# A nanobody against a Thiolapillus YqcC family protein

The starting design was a nanobody (VHH) modelled against a YqcC family protein from Thiolapillus, with its CDR2 and CDR3 lying across a helical surface and an adjoining loop. All structures and binding outcomes here came from computation, and none was measured.

Target: MRRQAMKDDYQKLSRYLQRLENELQQLGWWSDLPPDSEAFESTAPFCYDRMTLDQWLQWVFIPSFQAIIDADKPLPEKCAITPMGEISWREESPETVTALISLMHDIDSLVSRHE

Starting design: EVQLVESGGGLVQPGGSLRLSCAASGRTLSDYNIAWYRQAPGKGRELVAGIIFGTLIIYADSVKGRFTISRDNAKNTLYLQMNSLRPEDTAVYYCVADEFGIPTGGIFAEENFDYWGQGTLVTVSS

In silico complex, binder last:
């Protein structure tokens, strides 16, 4: 078992998640109030019918990954949030979202390398 | 796998209180997203309250200010304190758990929960 490699991945992922939070905060896309409770029941991918992508990242994605790390559980085998970012923010200026999209790509790459 | 057993249901008058318990075995509840759902006669299941790893507690609008979800990790037990009960709260209440993972949608989508208790009936009779 490769416990040291898993700890290294947890550390990298934790840094990526913190940077994701920081980027959302700098854009003014980090909210103090959660969406309505019904939004968390959405079955649509990324809750697109009830949340914006930044809300889904803040209230679903980041807490879910942090819970996996805190419980010392294996990372999931697949993560593909980058395409949704490219679609959701297609009308934003590149200067606004390039760092955010690149970070999402780094997260997808780190997680999807695990089998 | 986690096994969930609810208790504490019963007949209560409007305005009364009940405390539901959900004892977990096999796995530690702190490793799960956990929630209470309810199903009134002839209705679909609906989220009542849930906890994401102790950091986010969500209540349905219909129960805010009246119900309190909590967890006792030492006893591996989830609770629902129900105050100011109304006839509309009459339902079978289910304790549910979902293993940590990255959902494609919402964390409390009903189909995400693989582990369900058998339910405990709460009847609020006017």

Numbering is sequential along each chain, not by an antibody scheme, and residues belong to the binder unless assigned to the target.

In CDR3, T104 formed a backbone hydrogen bond with target F46, G105 with target W56, G106 with target S42, and both I107 and F108 with target F40. The loop also supplied nonpolar packing: F100 against target A67 and A71, I102 among target F61, S64, F65 and I68, P103 and I107 against target V60, and F108 against target F40. In CDR2, F53 met target A67, L56 met target W59, and I58 covered target S37 and F40. Framework L47 rested on target E41.

Each candidate was built on the best design so far, the incumbent, and compared with it.

## G101N/P103Q

G101N/P103Q appeared to lower predicted affinity for the target. In CDR3, G101 had grazed target S64 and I68, and P103 had rested on target V60. The candidate could not be placed reliably and was dropped. Replacing a glycine and a proline together may have disturbed the loop's shape.

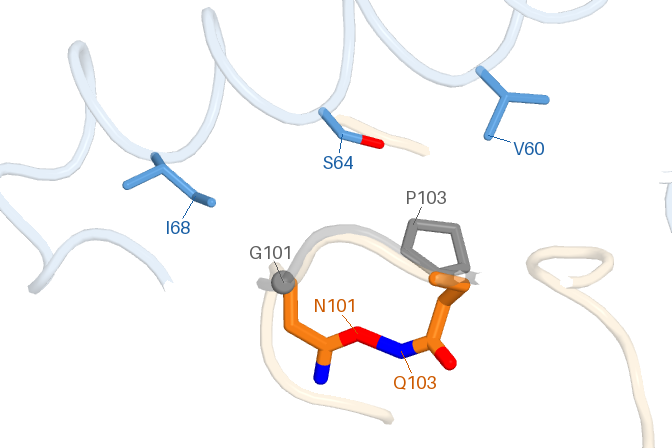
G101N/P103Q is shown near target V60, S64 and I68, with old side chains gray, new ones orange and target residues blue. In every panel, a dashed line is a polar contact in that particular model; the text follows the consensus of the predictions, so the two can differ.

## F100Y/G105Y

With F100Y/G105Y, modelled affinity fell sharply. F100 had covered target A67 and A71, while the G105 backbone had bonded to target W56. No dependable pose emerged. A hydroxyl may suit the alanine patch poorly, but the two replacements could not be judged separately.

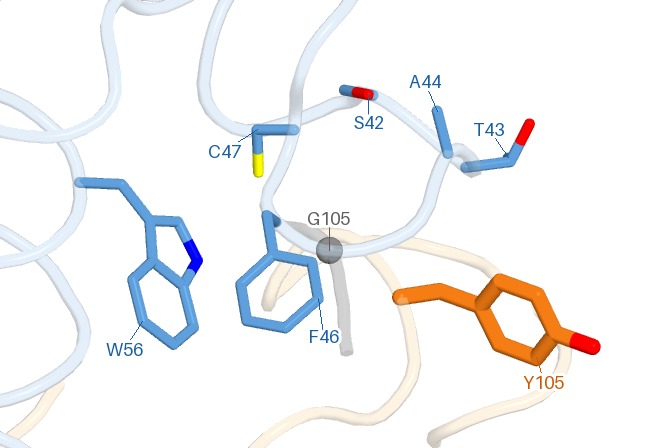
G105Y is shown with target S42, T43, F46 and W56.

## G101F/G105S

Relative to the incumbent, G101F/G105S was predicted to bind worse. Two CDR3 glycines acquired side chains, one beside target S64 and I68 and the other at the hydrogen bond to target W56. The pose was too uncertain to reveal a cause, and the starting design stayed.

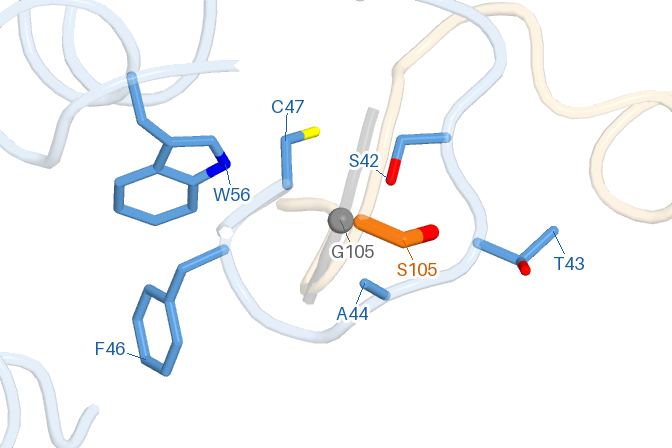
G105S is shown beside target S42, T43, F46 and W56.

## Y59S/F108L

The computation for Y59S/F108L gave much tighter binding, and this candidate became the incumbent. CDR2 position 59 only brushed target S37 with either side chain. In CDR3, L108 kept both the backbone bond and the packing that F108 had made with target F40. Elsewhere, A109 gained contact with target E41, and F53 traded target A67 for target W59. A smaller leucine may have let the loop settle better, but these modest shifts did not explain so large a gain or assign it to either replacement.

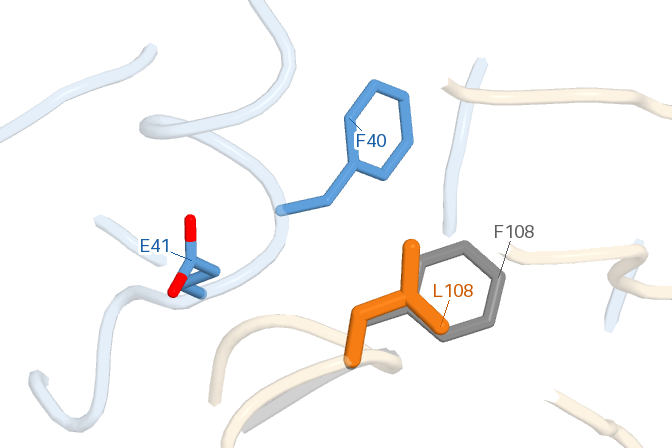
F108L is shown with target F40 and E41.

## I52V/G105R

Carrying I52V/G105R, the nanobody was expected to bind more weakly than the incumbent. Shortening I52 in CDR2 removed its packing against target F40. R105 gave up the backbone bond to target W56, instead lying against target T43 and bonding to its backbone. I107 picked up packing with target F40, while I58 lost target P34. The new contacts apparently did not repay the losses.

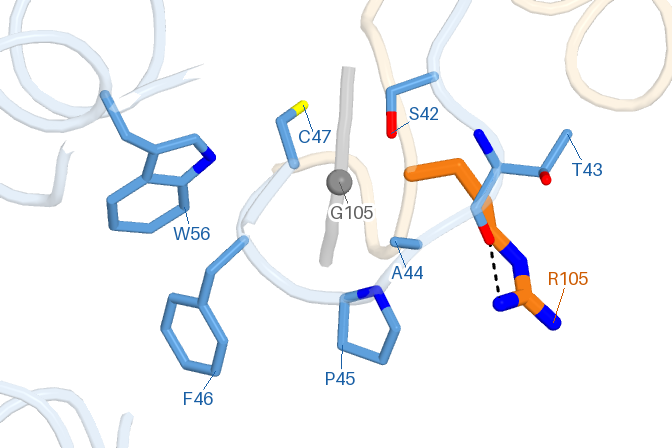
G105R is shown with target S42 through C47 and W56.

## T104G

T104G seemed to leave predicted affinity about where it was, so threonine was retained. Glycine preserved the backbone bond to target F46. This suggested that the main chain did the work at this CDR3 position, and that the threonine side chain added little.

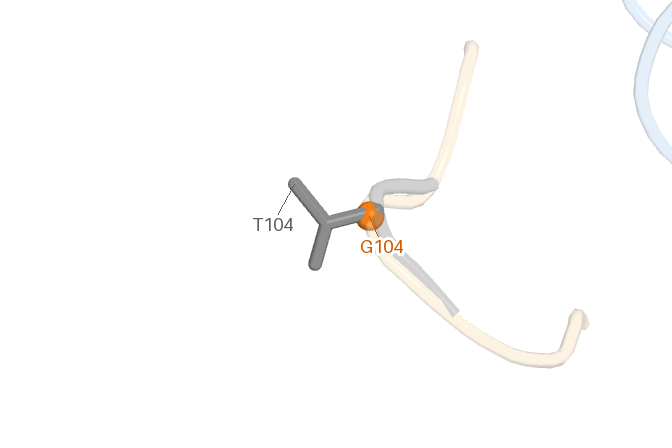
T104G is shown with no target residue near enough to draw.

## I58W

With I58W, computed affinity dropped steeply. In the incumbent, this CDR2 isoleucine had fitted against target P34, S37 and F40, whereas the candidate had no trustworthy pose. The broad, rigid indole was probably too large for a site that accommodated a compact branched chain.

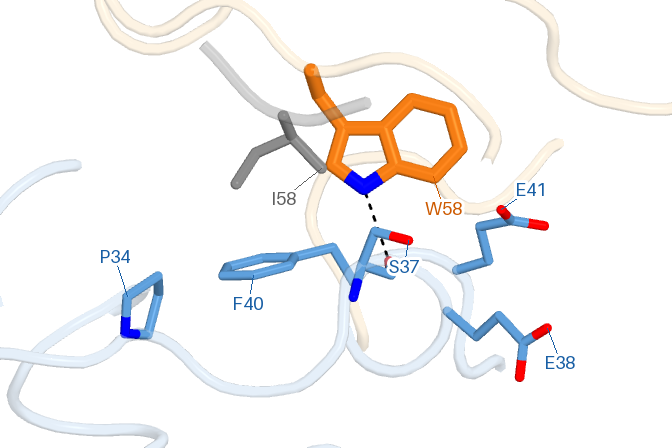
I58W is shown among target P34, S37, E38, F40 and E41.

## P103L/G106Y

Against the incumbent, P103L/G106Y was predicted to bind far worse. P103 had contacted target V60, and G106 had paired with the backbone of target S42. No reliable complex resulted. Losing proline's constraint, crowding the target loop with tyrosine, or both could have been responsible.

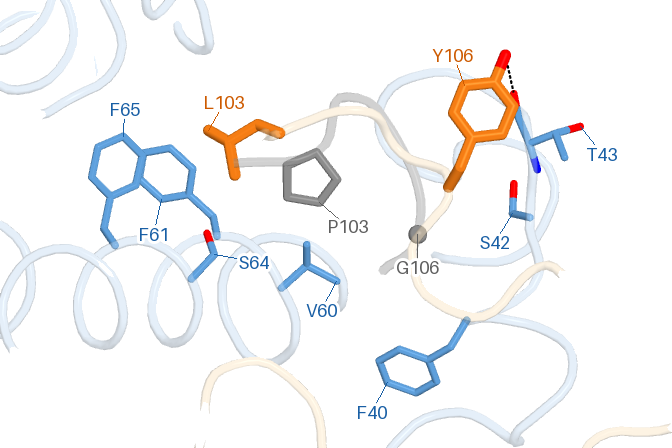
P103L/G106Y is shown with target F40, S42, V60 and F61.

## G106F

Much weaker binding was computed for G106F alone. The glycine's backbone bond to target S42 gave way to an unresolved pose. Glycine permits close approach and backbone angles that other residues disfavor, so an aromatic ring here probably prevented the two main chains from pairing.

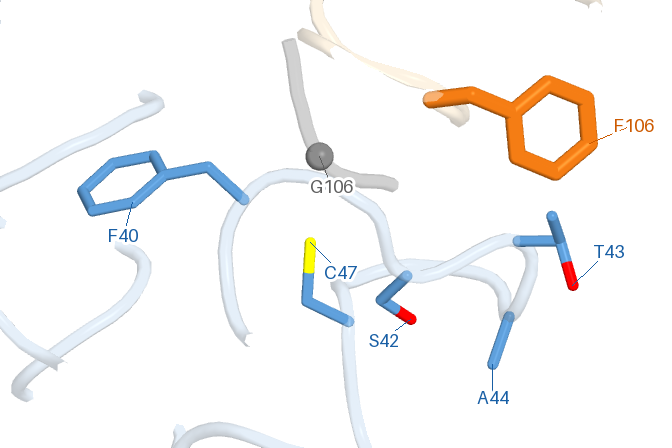
G106F is shown beside target F40, S42, T43, A44 and C47.

## F100L/A109S

Carrying F100L/A109S, the candidate was modelled as a weaker binder than the incumbent. L100 kept target A67 but exchanged target A71 for target K73. S109 touched target E41 as alanine had, and F53 lost target W59. Leucine may have covered the alanine patch less fully than a flat ring, although a cost from serine could not be excluded.

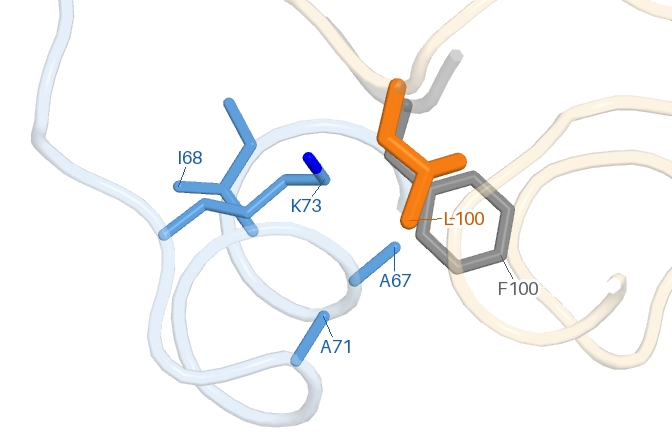
F100L is shown with target A67, I68, A71 and K73.

## F100R/T104V

F100R/T104V appeared to leave predicted affinity far lower. The incumbent had placed F100 on target A67 and A71 and bonded T104 to target F46, but the candidate found no convincing placement. Charge on that nonpolar patch was a plausible cause, though valine was not tested alone.

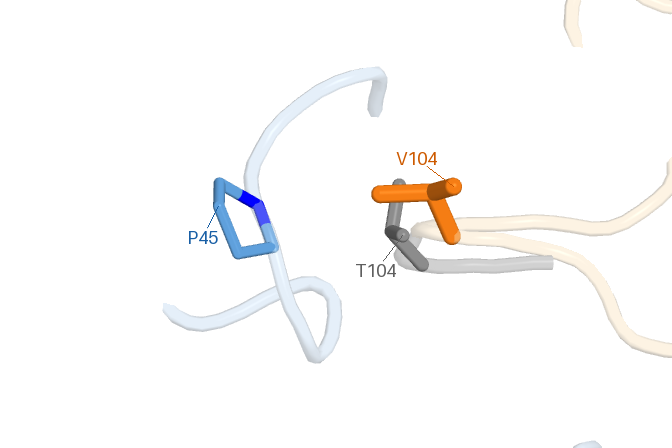
T104V is shown next to target P45.

## I107W

With I107W, expected affinity fell a long way. I107 had made a backbone bond to target F40, and no secure pose survived its replacement. Tryptophan could in principle form the same bond, so its bulk was the likelier problem.

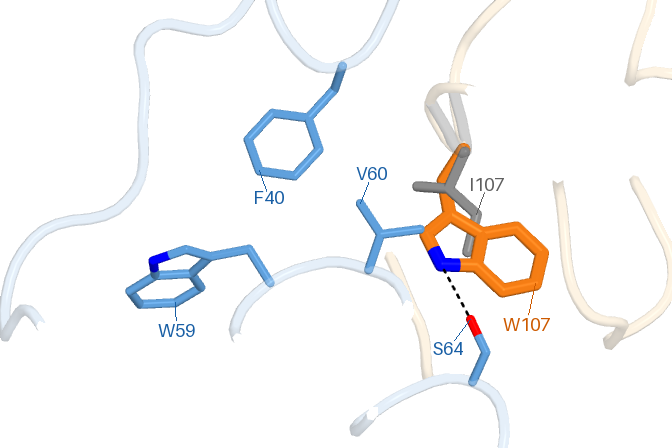
I107W is shown among target F40, W59, V60 and S64.

## T104W/G105F

Relative to the incumbent, T104W/G105F was predicted to bind about equally well, and it was not carried forward. W104 kept the backbone bond to target F46 and added packing with target F46, W56, F61, C79 and I81. F105 leaned on target P45 but lacked the bond to target W56. Meanwhile, F53 lost target W59 and I58 lost target P34. This part of CDR3 could evidently hold large rings, but their packing may have been offset by the losses.

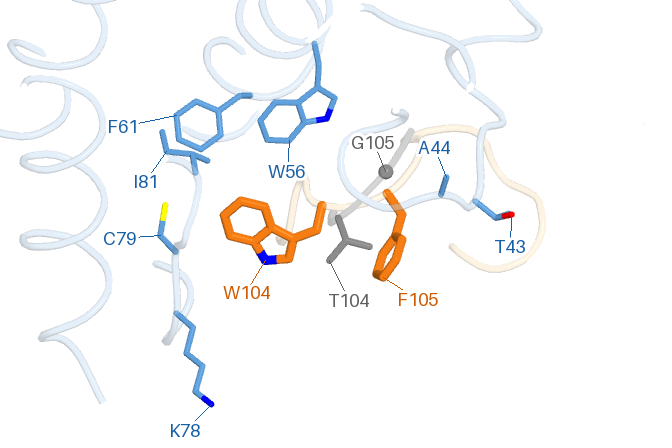
T104W/G105F is shown with target T43, W56, F61, C79 and I81.

## F100Y/G101P

The calculation for F100Y/G101P returned much weaker binding. Y100 made no lasting contact where phenylalanine had covered target A67 and A71. P101 only skimmed target S64, P103 gained target F65, and F53 lost target W59. Either the added hydroxyl or the stiffened neighboring backbone could have pulled the ring off its patch.

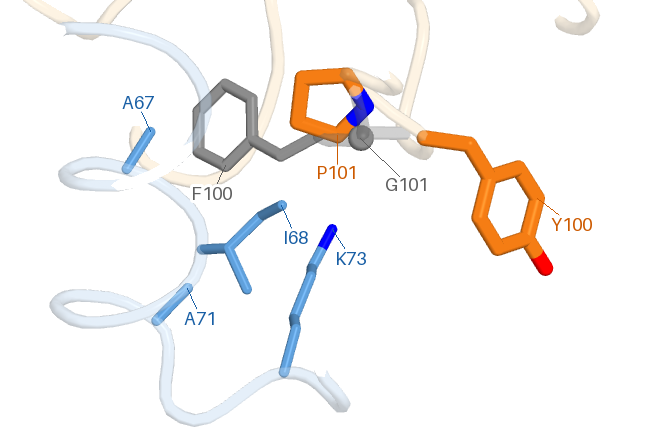
F100Y/G101P is shown near target A67, I68, A71 and K73.

## I52L/S59Y

Carrying I52L/S59Y, the nanobody was predicted to be a stronger binder, and it became the incumbent. L52 lay against target F40 as isoleucine had, the restored Y59 still only brushed target S37, and F53 lost target W59. Leucine's different branching may have fitted the target ring better, but the contacts did not settle which replacement helped. Serine at position 59 was evidently dispensable in this combination.

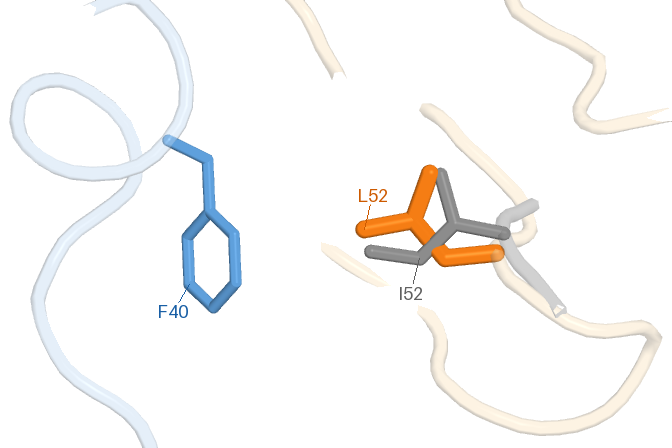
I52L is shown beside target F40.

## F53L/G106Y

F53L/G106Y seemed to reduce modelled affinity greatly. In the incumbent, F53 had rested on target P63 and S64, and G106 had bonded to target S42. The candidate's pose was undetermined. The result matched the other aromatic replacements at position 106, leaving the effect of F53L unknown.

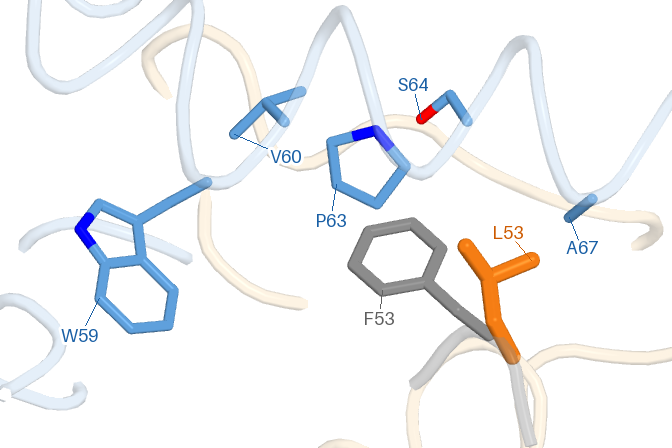
F53L, laid onto the earlier design's pose, is shown with target W59, P63, S64 and A67.

## I107P

With I107P, predicted affinity rose, and the replacement was kept. Proline has no backbone amide hydrogen, and the bond from position 107 to target F40 disappeared. Its ring instead nestled against target F40 and V60, while A109 gained a backbone bond to target F40. A compact ring that restrained the loop probably suited this site better than the bulk of tryptophan had.

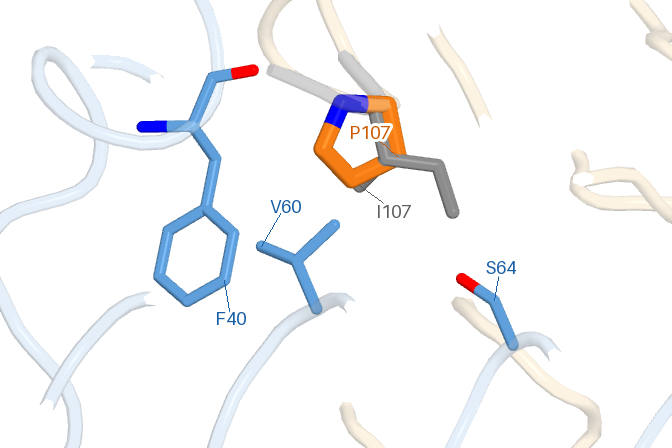
I107P is shown with target F40, V60 and S64.

## The final design: I52L/I107P/F108L

The best design carried I52L/I107P/F108L, with position 59 back at tyrosine. It had a confidently modelled interface and was predicted to bind far better than the start.

Final design: EVQLVESGGGLVQPGGSLRLSCAASGRTLSDYNIAWYRQAPGKGRELVAGILFGTLIIYADSVKGRFTISRDNAKNTLYLQMNSLRPEDTAVYYCVADEFGIPTGGPLAEENFDYWGQGTLVTVSS

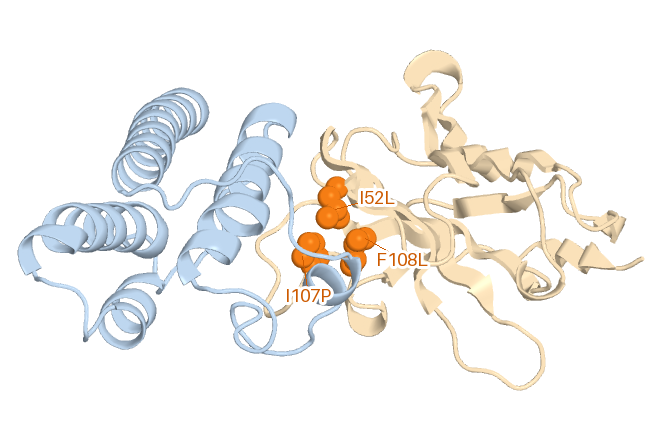
The whole final complex is shown with the target pale blue, the binder pale orange and side chains differing from the start as orange spheres.

## What the target wants from a binder

The predictions favored compact nonpolar side chains around target F40, supplied by L52, L56, I58, P107 and L108. Along the target helix, they favored phenylalanine at position 100, over target A67, A71 and K73. Every candidate that replaced it fared worse, although each carried a second replacement. F53, I102 and P103 completed the nonpolar cover between target V60 and I68, but their individual preferences were not isolated.

The favored interface also relied on main-chain pairing: T104 with target F46, G106 with target S42, and L108 and A109 with target F40. Position 104 tolerated losing its side chain, whereas position 106 did best as glycine. The predictions argued against aromatic rings at 106 and tryptophan at 58 or 107, and large rings at 104 and 105 together brought no net gain. Overall, they favored a close fit and preserved backbone pairing over added bulk.